Target, a SpoIIAA-like protein from Maricaulis: MAPKTCDILVDPAKQIALIDVFGAATIPCLMQAFGELGDHADWDPGFDIMILIGDAPGLESFTLATMEELQAFMRPWNQANRTGARPRTAFVCPDDLKRVIAELWAAMNSPDHWPVEIGVFVTRRQAASWLAQAPL

Starting binder, a nanobody (VHH) of 120 residues: EVQVVESGGGLVQPGGSLRLSCAASGFTSAFSLYDIGWYRQAPGNQHERVAIIYDDGDTVYPDSVKGRFTISRDNAKNTGYLQMNSLKSEDTAVYYCAAYYADYSSRTYWGQGTQVTVSS

Modelled complex:
């Protein structure tokens, strides 16, 4: 059995779920992490999500096809699991190449076409500050 | 220069306990801004994260050690700890401390490792 590469922490006091991708970021790993989050006892569909992208390889290898595969999974997942007004997902990506991929993901999933607002940040503090603001 | 140094490893019988320490030095930012993690690696395996304590004090453990291992930190002493109880032979590994700068979440500082051997 392969070692776990993602950890989930749900903080009801902050109304944020943290997905800590500390190992390789693959499509199956990400799907498993979101599945685990949706089943988490403390998860609330109104919470925002912060995703930490670590320095392990994986995300920088995503292609348009793998992003479309993830999108096909995430669309029904978001519909089922994110019913709050203007839910937000913040990506923390200090690595330049991984951040380009996260920014492409955000552009593909623009709020005009999706119920989820996506932000991409270099630091955890920047993401936390954004999530603390009232949604527009 | 940022350094983390592990100590407290050794030989213990199954069911025994050990406490590992992770002493940190050389940080330009306050130690309290770092997340502290413990990893282990047995020969022939990839490393596995067995505990993390975030800068706000929250902790996460994999199911394989949950209830047996407890991570903690003393920010005044720039030190993290891993209390390992009810040790099993499968816990035998080299244990590494890792420090993550919270404002640069992917930057990891690793120690040299400390051997833990659980054997009857």
């Amino acid at each position: 059995m392969a070692p776990k590469t993602c950890d989930i922490l749900v903080d009801p006091a902050k109304q944020i779920a943290l997905i800590d991708v500390f190992g390789a970021a693959t499509i199956p790993c990400l799907m498993q992490a979101f599945g685990e989050l949706g089943d988490h006892a403390d998860w609330d569909p109104g919470f925002d999500i912060m995703i930490l992208i670590g320095d392990a390889p994986g995300l920088e290898s995503f292609t348009l096809a793998t992003m479309e595969e993830l999108q096909a999974f995430m669309r029904p997942w978001n519909q089922a699991n994110r019913t709050g007004a203007r839910p937000r997902t913040a990506f923390v990506c200090p690595d330049d190449l991984k951040r380009v991929i996260a920014e492409l993901w955000a552009a593909m999933n623009s709020p005009d076409h999706w119920p989820v607002e996506i932000g991409v940040f270099v630091t955890r503090r920047q993401a936390a500050s954004w999530l603390a603001q009232a949604p527009l | 220069e940022v350094q983390v140094v592990e100590s407290g490893g050794g030989l213990v019988q199954p069911g025994g306990s050990l406490r590992l320490s992770c002493a940190a030095s050389g940080f330009t930012s306050a130690f309290s801004l770092y997340d502290i993690g413990w990893y282990r690696q047995a020969p022939g395996n990839q490393h596995e994260r067995v505990a993390i304590i975030y800068d706000d004090g929250d902790t996460v453990y994999p199911d394989s050690v949950k209830g047996r291992f407890t991570i903690s930190r003393d920010n005044a002493k720039n030190t993290g700890y891993l209390q390992m109880n009810s040790l099993k032979s499968e816990d035998t590994a080299v244990y590494y401390c890792a420090a993550y700068y919270a404002d640069y979440s992917s930057r990891t500082y690793w120690g040299q490792g400390t051997q833990v051997t659980v054997s009857s």

The site spans several target strands, where hydrophobic Leu9 and Leu18 lie among acidic Asp7, Asp11 and Asp20. Adjoining loops supply Phe22, Gly54, Asp55 and Pro94, and a helix presents Arg124 and Arg125. Residues are numbered sequentially along each chain, without an antibody scheme. All structures and binding changes here are computed from modelled interfaces, not measured. Each design makes one swap in the reference, the best binder so far.

## Design 1: D55P

The binder is changed by D55P, and a large impairment of binding is predicted. Its Asp55, in CDR2, only grazes target Arg124, yet the proline variant cannot be placed reliably on the target. So slight a contact hardly explains the loss; proline may instead distort the loop.

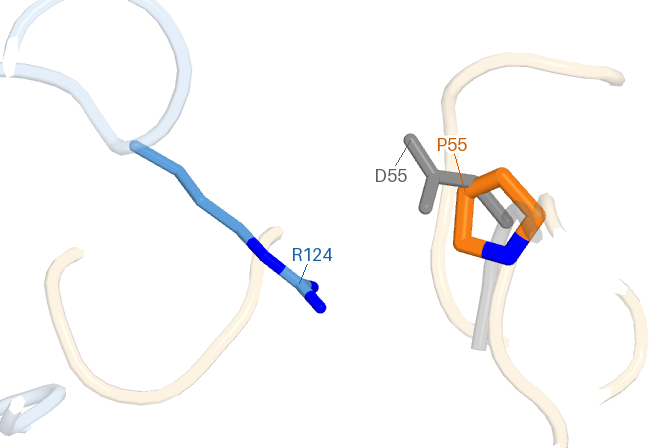
D55P overlaid on the earlier pose near target Arg124, with the old side chain gray, the new one orange and the target blue. Dashes in these pictures mark polar contacts in a single prediction; the description keeps to bonds found in a majority of the models.

## Design 2: D56N

Predicted affinity after D56N stands below that of the reference. Asp56 of CDR2 forms a salt bridge with target Lys14 while lying close to target Asp11. Neutral asparagine yields no dependable pose, which suggests that the attraction outweighs the repulsion.

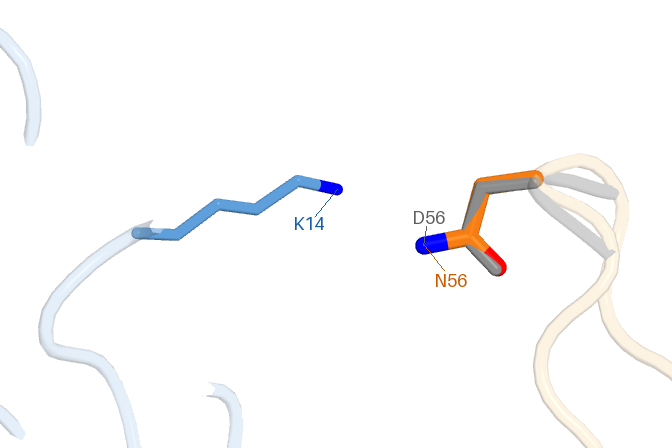
D56N overlaid on the earlier pose, beside target Lys14.

## Design 3: Y54D

Modelled engagement of the target wanes in the Y54D variant. Tyr54 of CDR2 rests against target Leu9, Leu18 and Asp20 and hydrogen-bonds to the last. The variant's placement is uncertain, but aspartate would remove the ring that covers the leucines and bring one carboxylate toward another.

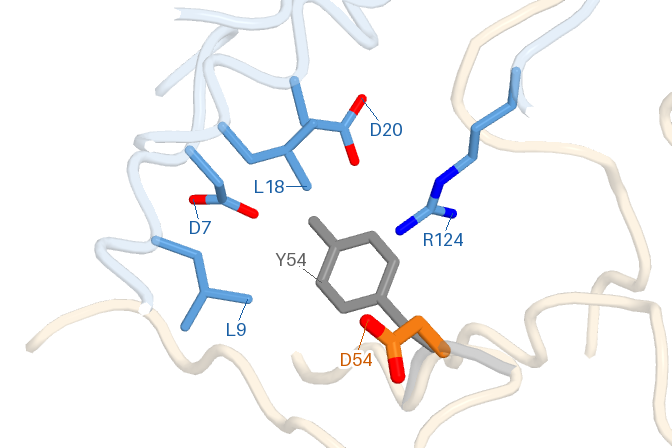
Y54D overlaid on the earlier pose, with target Asp7, Leu9, Leu18, Asp20 and Arg124.

## Design 4: D103H

D103H is predicted to give a poorer binder than the reference. Asp103 of CDR3 makes a salt bridge with target Arg125. Histidine lacks the negative charge for this pairing, which may be why no convincing complex emerges.

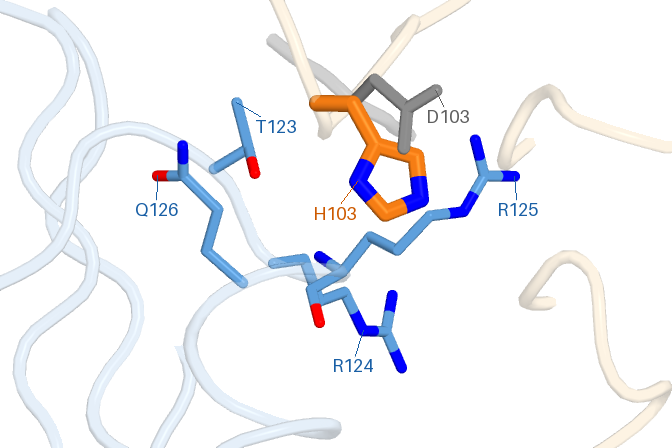
D103H overlaid on the earlier pose, with target Thr123, Arg124, Arg125 and Gln126.

## Design 5: S105P

Relative to the reference, S105P greatly strengthens the predicted association. Ser105 of CDR3 only brushes target Ile53 and Pro94, and proline makes no persistent contact in this model, although neighbouring binder Tyr104 gains packing against target Val122. The benefit is plausibly indirect: proline restricts the backbone and may hold the loop in a shape suited to binding. The swap is carried forward.

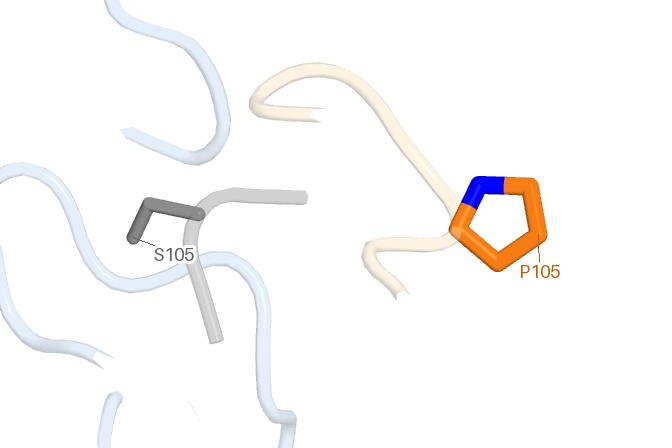
S105P, with the old binder overlaid on the new pose and no target residue near enough to draw.

## Design 6: D35N

The swap D35N brings a severe impairment of computed binding. Asp35 of CDR1 forms a salt bridge with target Arg124, whereas the variant has no reliable pose. Asparagine is nearly the same size, so the missing charge is the likely cause.

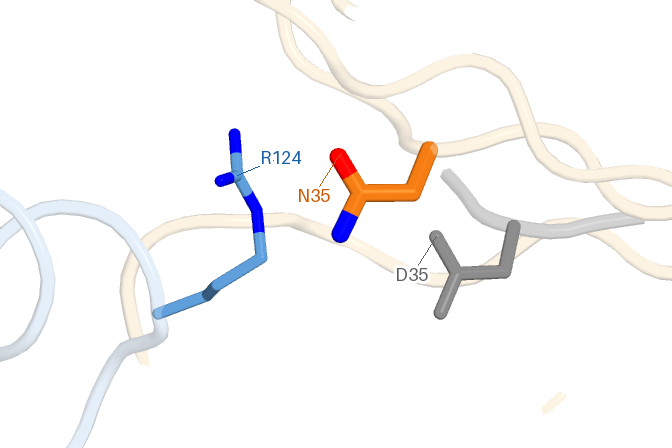
D35N beside target Arg124.

## Design 7: Y54K

Expected affinity after Y54K stands far below that of the reference. Binder Tyr54 here lies against target Leu18 and Asp20, hydrogen-bonding to the latter. Lysine could in principle pair with that aspartate, yet no clear binding mode results. With both charges faring poorly, the position appears to need the ring and its hydroxyl.

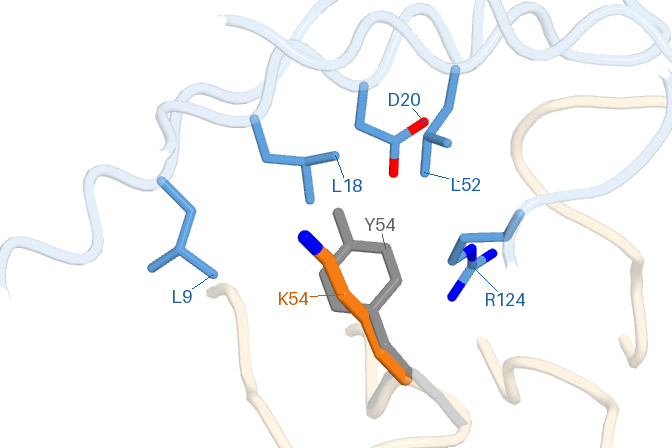
Y54K overlaid on the earlier pose, with target Leu9, Leu18, Asp20, Leu52 and Arg124.

## Design 8: R107H

Predicted engagement persists essentially unchanged with R107H. At this CDR3 position, arginine and histidine both just skim target Asp55. A new hydrogen bond from binder Tyr104 to target Asp96 brings no evident advantage, and the reference keeps arginine.

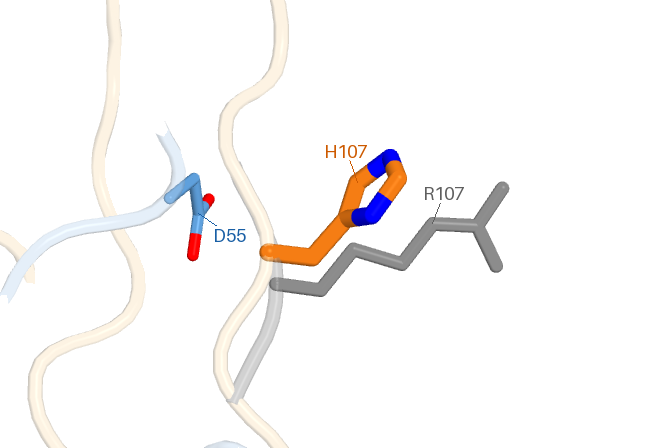
R107H beside target Asp55.

## Design 9: S106K

S106K is expected to make a much poorer binder than the reference. Ser106 of CDR3 sits against target Pro94, while the lysine variant finds no well-defined placement. A long, charged side chain may be hard to accommodate in this version of the loop, but the contacts do not establish a cause.

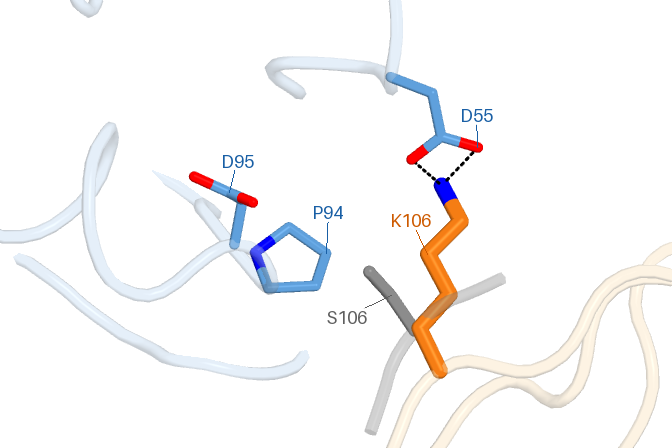
S106K with target Asp55, Pro94 and Asp95.

## Design 10: Y100R

Relative to the reference, Y100R strengthens the modelled association. Tyr100 of CDR3 leans on target Asp55; arginine instead forms a salt bridge with target Asp20. The new pairing apparently outweighs both the lost packing and the nearby positive charge of target Arg124. Y100R joins S105P in the reference.

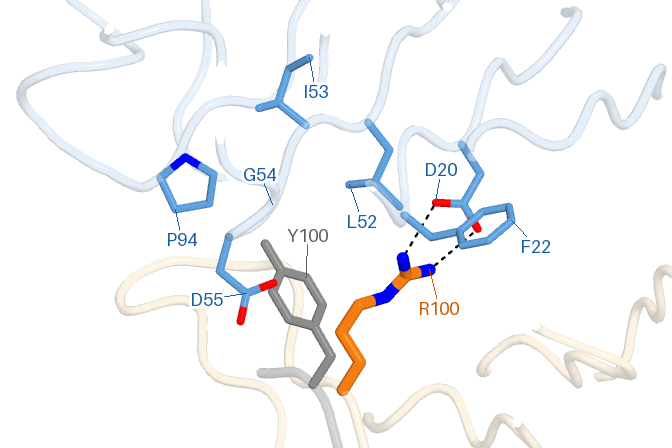
Y100R among target residues including Asp20, Phe22, Leu52, Asp55 and Pro94.

## Design 11: S106D

The binder is changed by S106D, and predicted binding is enhanced. Serine touches target Gly54 and Pro94, while aspartate keeps only Pro94. The gains lie elsewhere: binder Asp103 adds a backbone-to-backbone hydrogen bond with target Arg124, and both packs against target Arg125 and bonds to its backbone. Binder Arg100 is also no longer close to target Arg124. A better seating of CDR3 may thus explain the result, and the swap is kept.

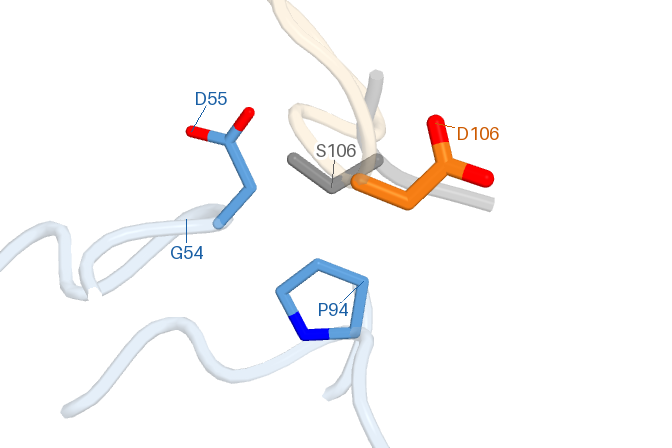
S106D with target Gly54, Asp55 and Pro94.

## Design 12: V60P

Computed affinity after V60P falls below that of the reference. Val60 of CDR2 covers target Asp7 and Leu9, but proline reaches only Leu9. The salt bridge from binder Asp35 to target Arg124 also disappears. These losses seem to cost more than is saved by separating binder Asp58 from the like charge of target Asp11.

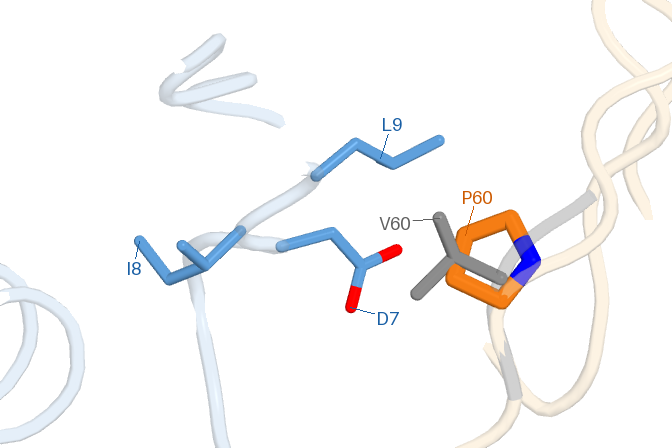
V60P with target Asp7, Ile8 and Leu9.

## Design 13: Y104I

Modelled engagement by the Y104I variant holds about steady. Tyr104 of CDR3 lies against target Pro94 and Val122; isoleucine keeps Pro94 and trades Val122 for Thr123. An aliphatic side chain seems an adequate substitute, but the reference retains tyrosine.

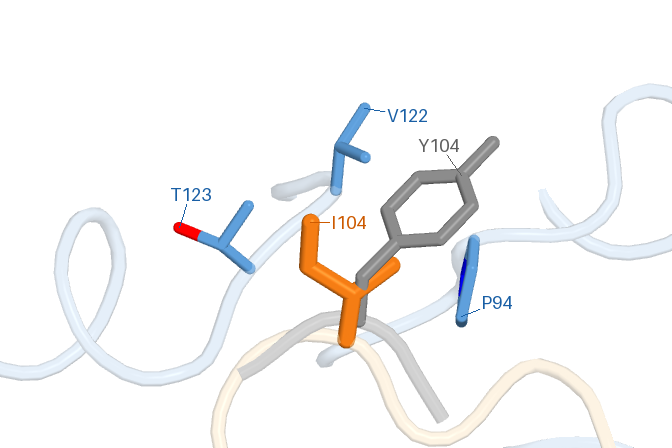
Y104I with target Pro94, Val122 and Thr123.

## Design 14: D106K

D106K is predicted to be on par with the reference. Lysine meets target Pro94 as aspartate does, although binder Pro105 loses its packing against target Gly54 and its backbone hydrogen bond with target Asp55. Tolerance of a charge reversal argues against negative charge as the source of the S106D gain. The contrast with S106K suggests that context matters, since the binder now carries Arg100. Aspartate stays.

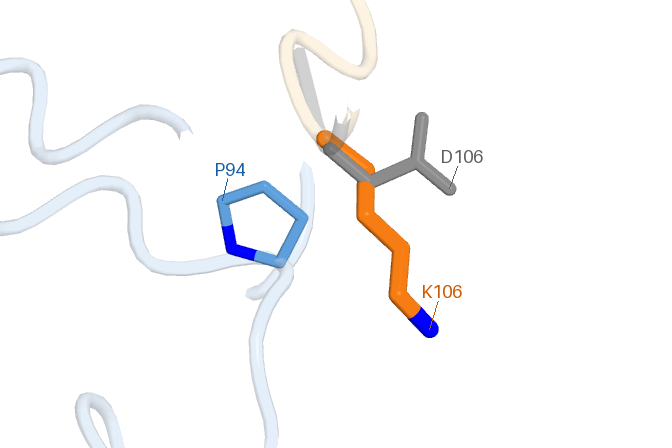
D106K beside target Pro94.

## Design 15: R107T

Relative to the reference, R107T does not appreciably alter the computed association. Threonine, like arginine, makes only glancing contact with target Asp55, consistent with a peripheral role for this position. The swap is not adopted.

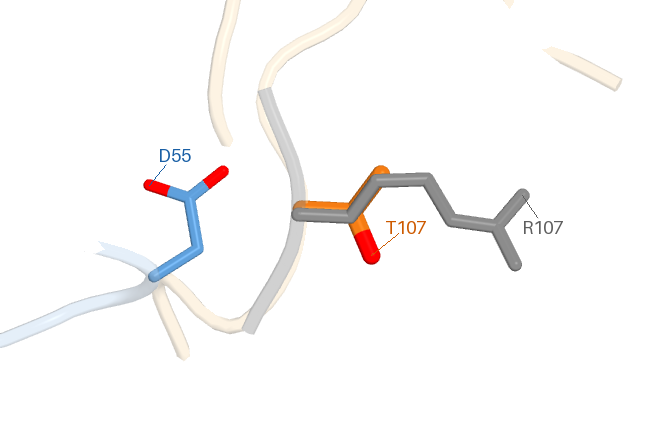
R107T beside target Asp55.

## Design 16: D103S

The swap D103S impairs predicted binding. Binder Asp103 fits against target Thr123 and Arg125 and hydrogen-bonds to the backbone of target Arg124 and Arg125. Serine preserves only the bond between its own backbone and that of Arg124. Its short hydroxyl side chain probably cannot replace a carboxylate that accepts several hydrogen bonds.

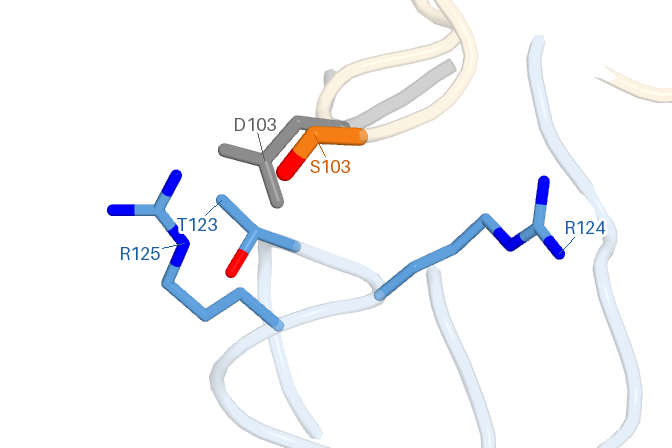
D103S with target Thr123, Arg124 and Arg125.

## Design 17: Y104L

Expected affinity after Y104L stands about level with that of the reference. Leucine reproduces the contacts of binder Tyr104 with target Pro94 and Val122, again suggesting that nonpolar bulk matters more here than aromaticity. The reference is unchanged.

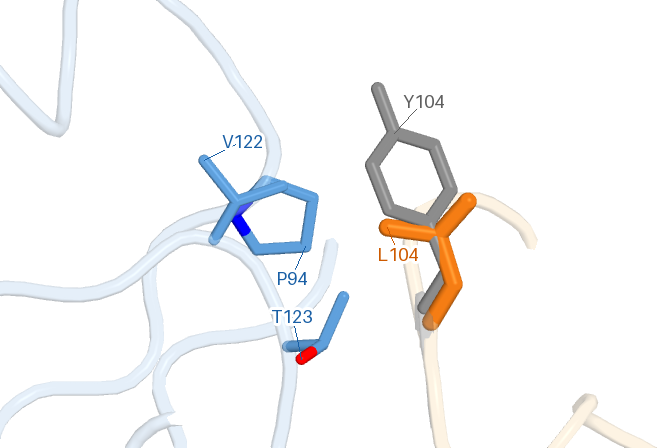
Y104L with target Pro94, Val122 and Thr123.

## The resulting interface

The best design overall is S105P+Y100R+S106D, which has a confidently modelled interface and is predicted to bind far better than the start.

Its sequence: EVQVVESGGGLVQPGGSLRLSCAASGFTSAFSLYDIGWYRQAPGNQHERVAIIYDDGDTVYPDSVKGRFTISRDNAKNTGYLQMNSLKSEDTAVYYCAARYADYPDRTYWGQGTQVTVSS

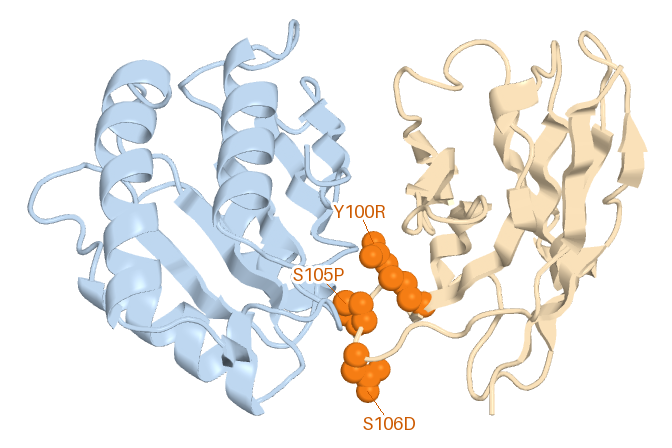
The whole final complex, with the target pale blue, the binder pale orange and the side chains changed by S105P+Y100R+S106D as orange spheres.

The predictions favor a binder that complements both charged regions of this site. At the target helix, they call for Asp35 to pair with target Arg124 and Asp103 to hydrogen-bond to the backbone there. On the acidic strands, they favor Arg100 opposite target Asp20, alongside the binder's untested framework Arg49, which bridges target Asp7 and Asp20. The target's leucines are best covered by binder Tyr54 and Val60.

In CDR3, the predictions favor proline at 105 and accept tyrosine, isoleucine or leucine at 104, against target Pro94. Aspartate suits 106, where lysine is tolerated only in the design carrying Arg100, and 107 is permissive. They disfavor proline at binder positions 55 and 60, a charged residue at 54, and removal of the carboxylate at 35, 103 or, at least in the starting binder, 56.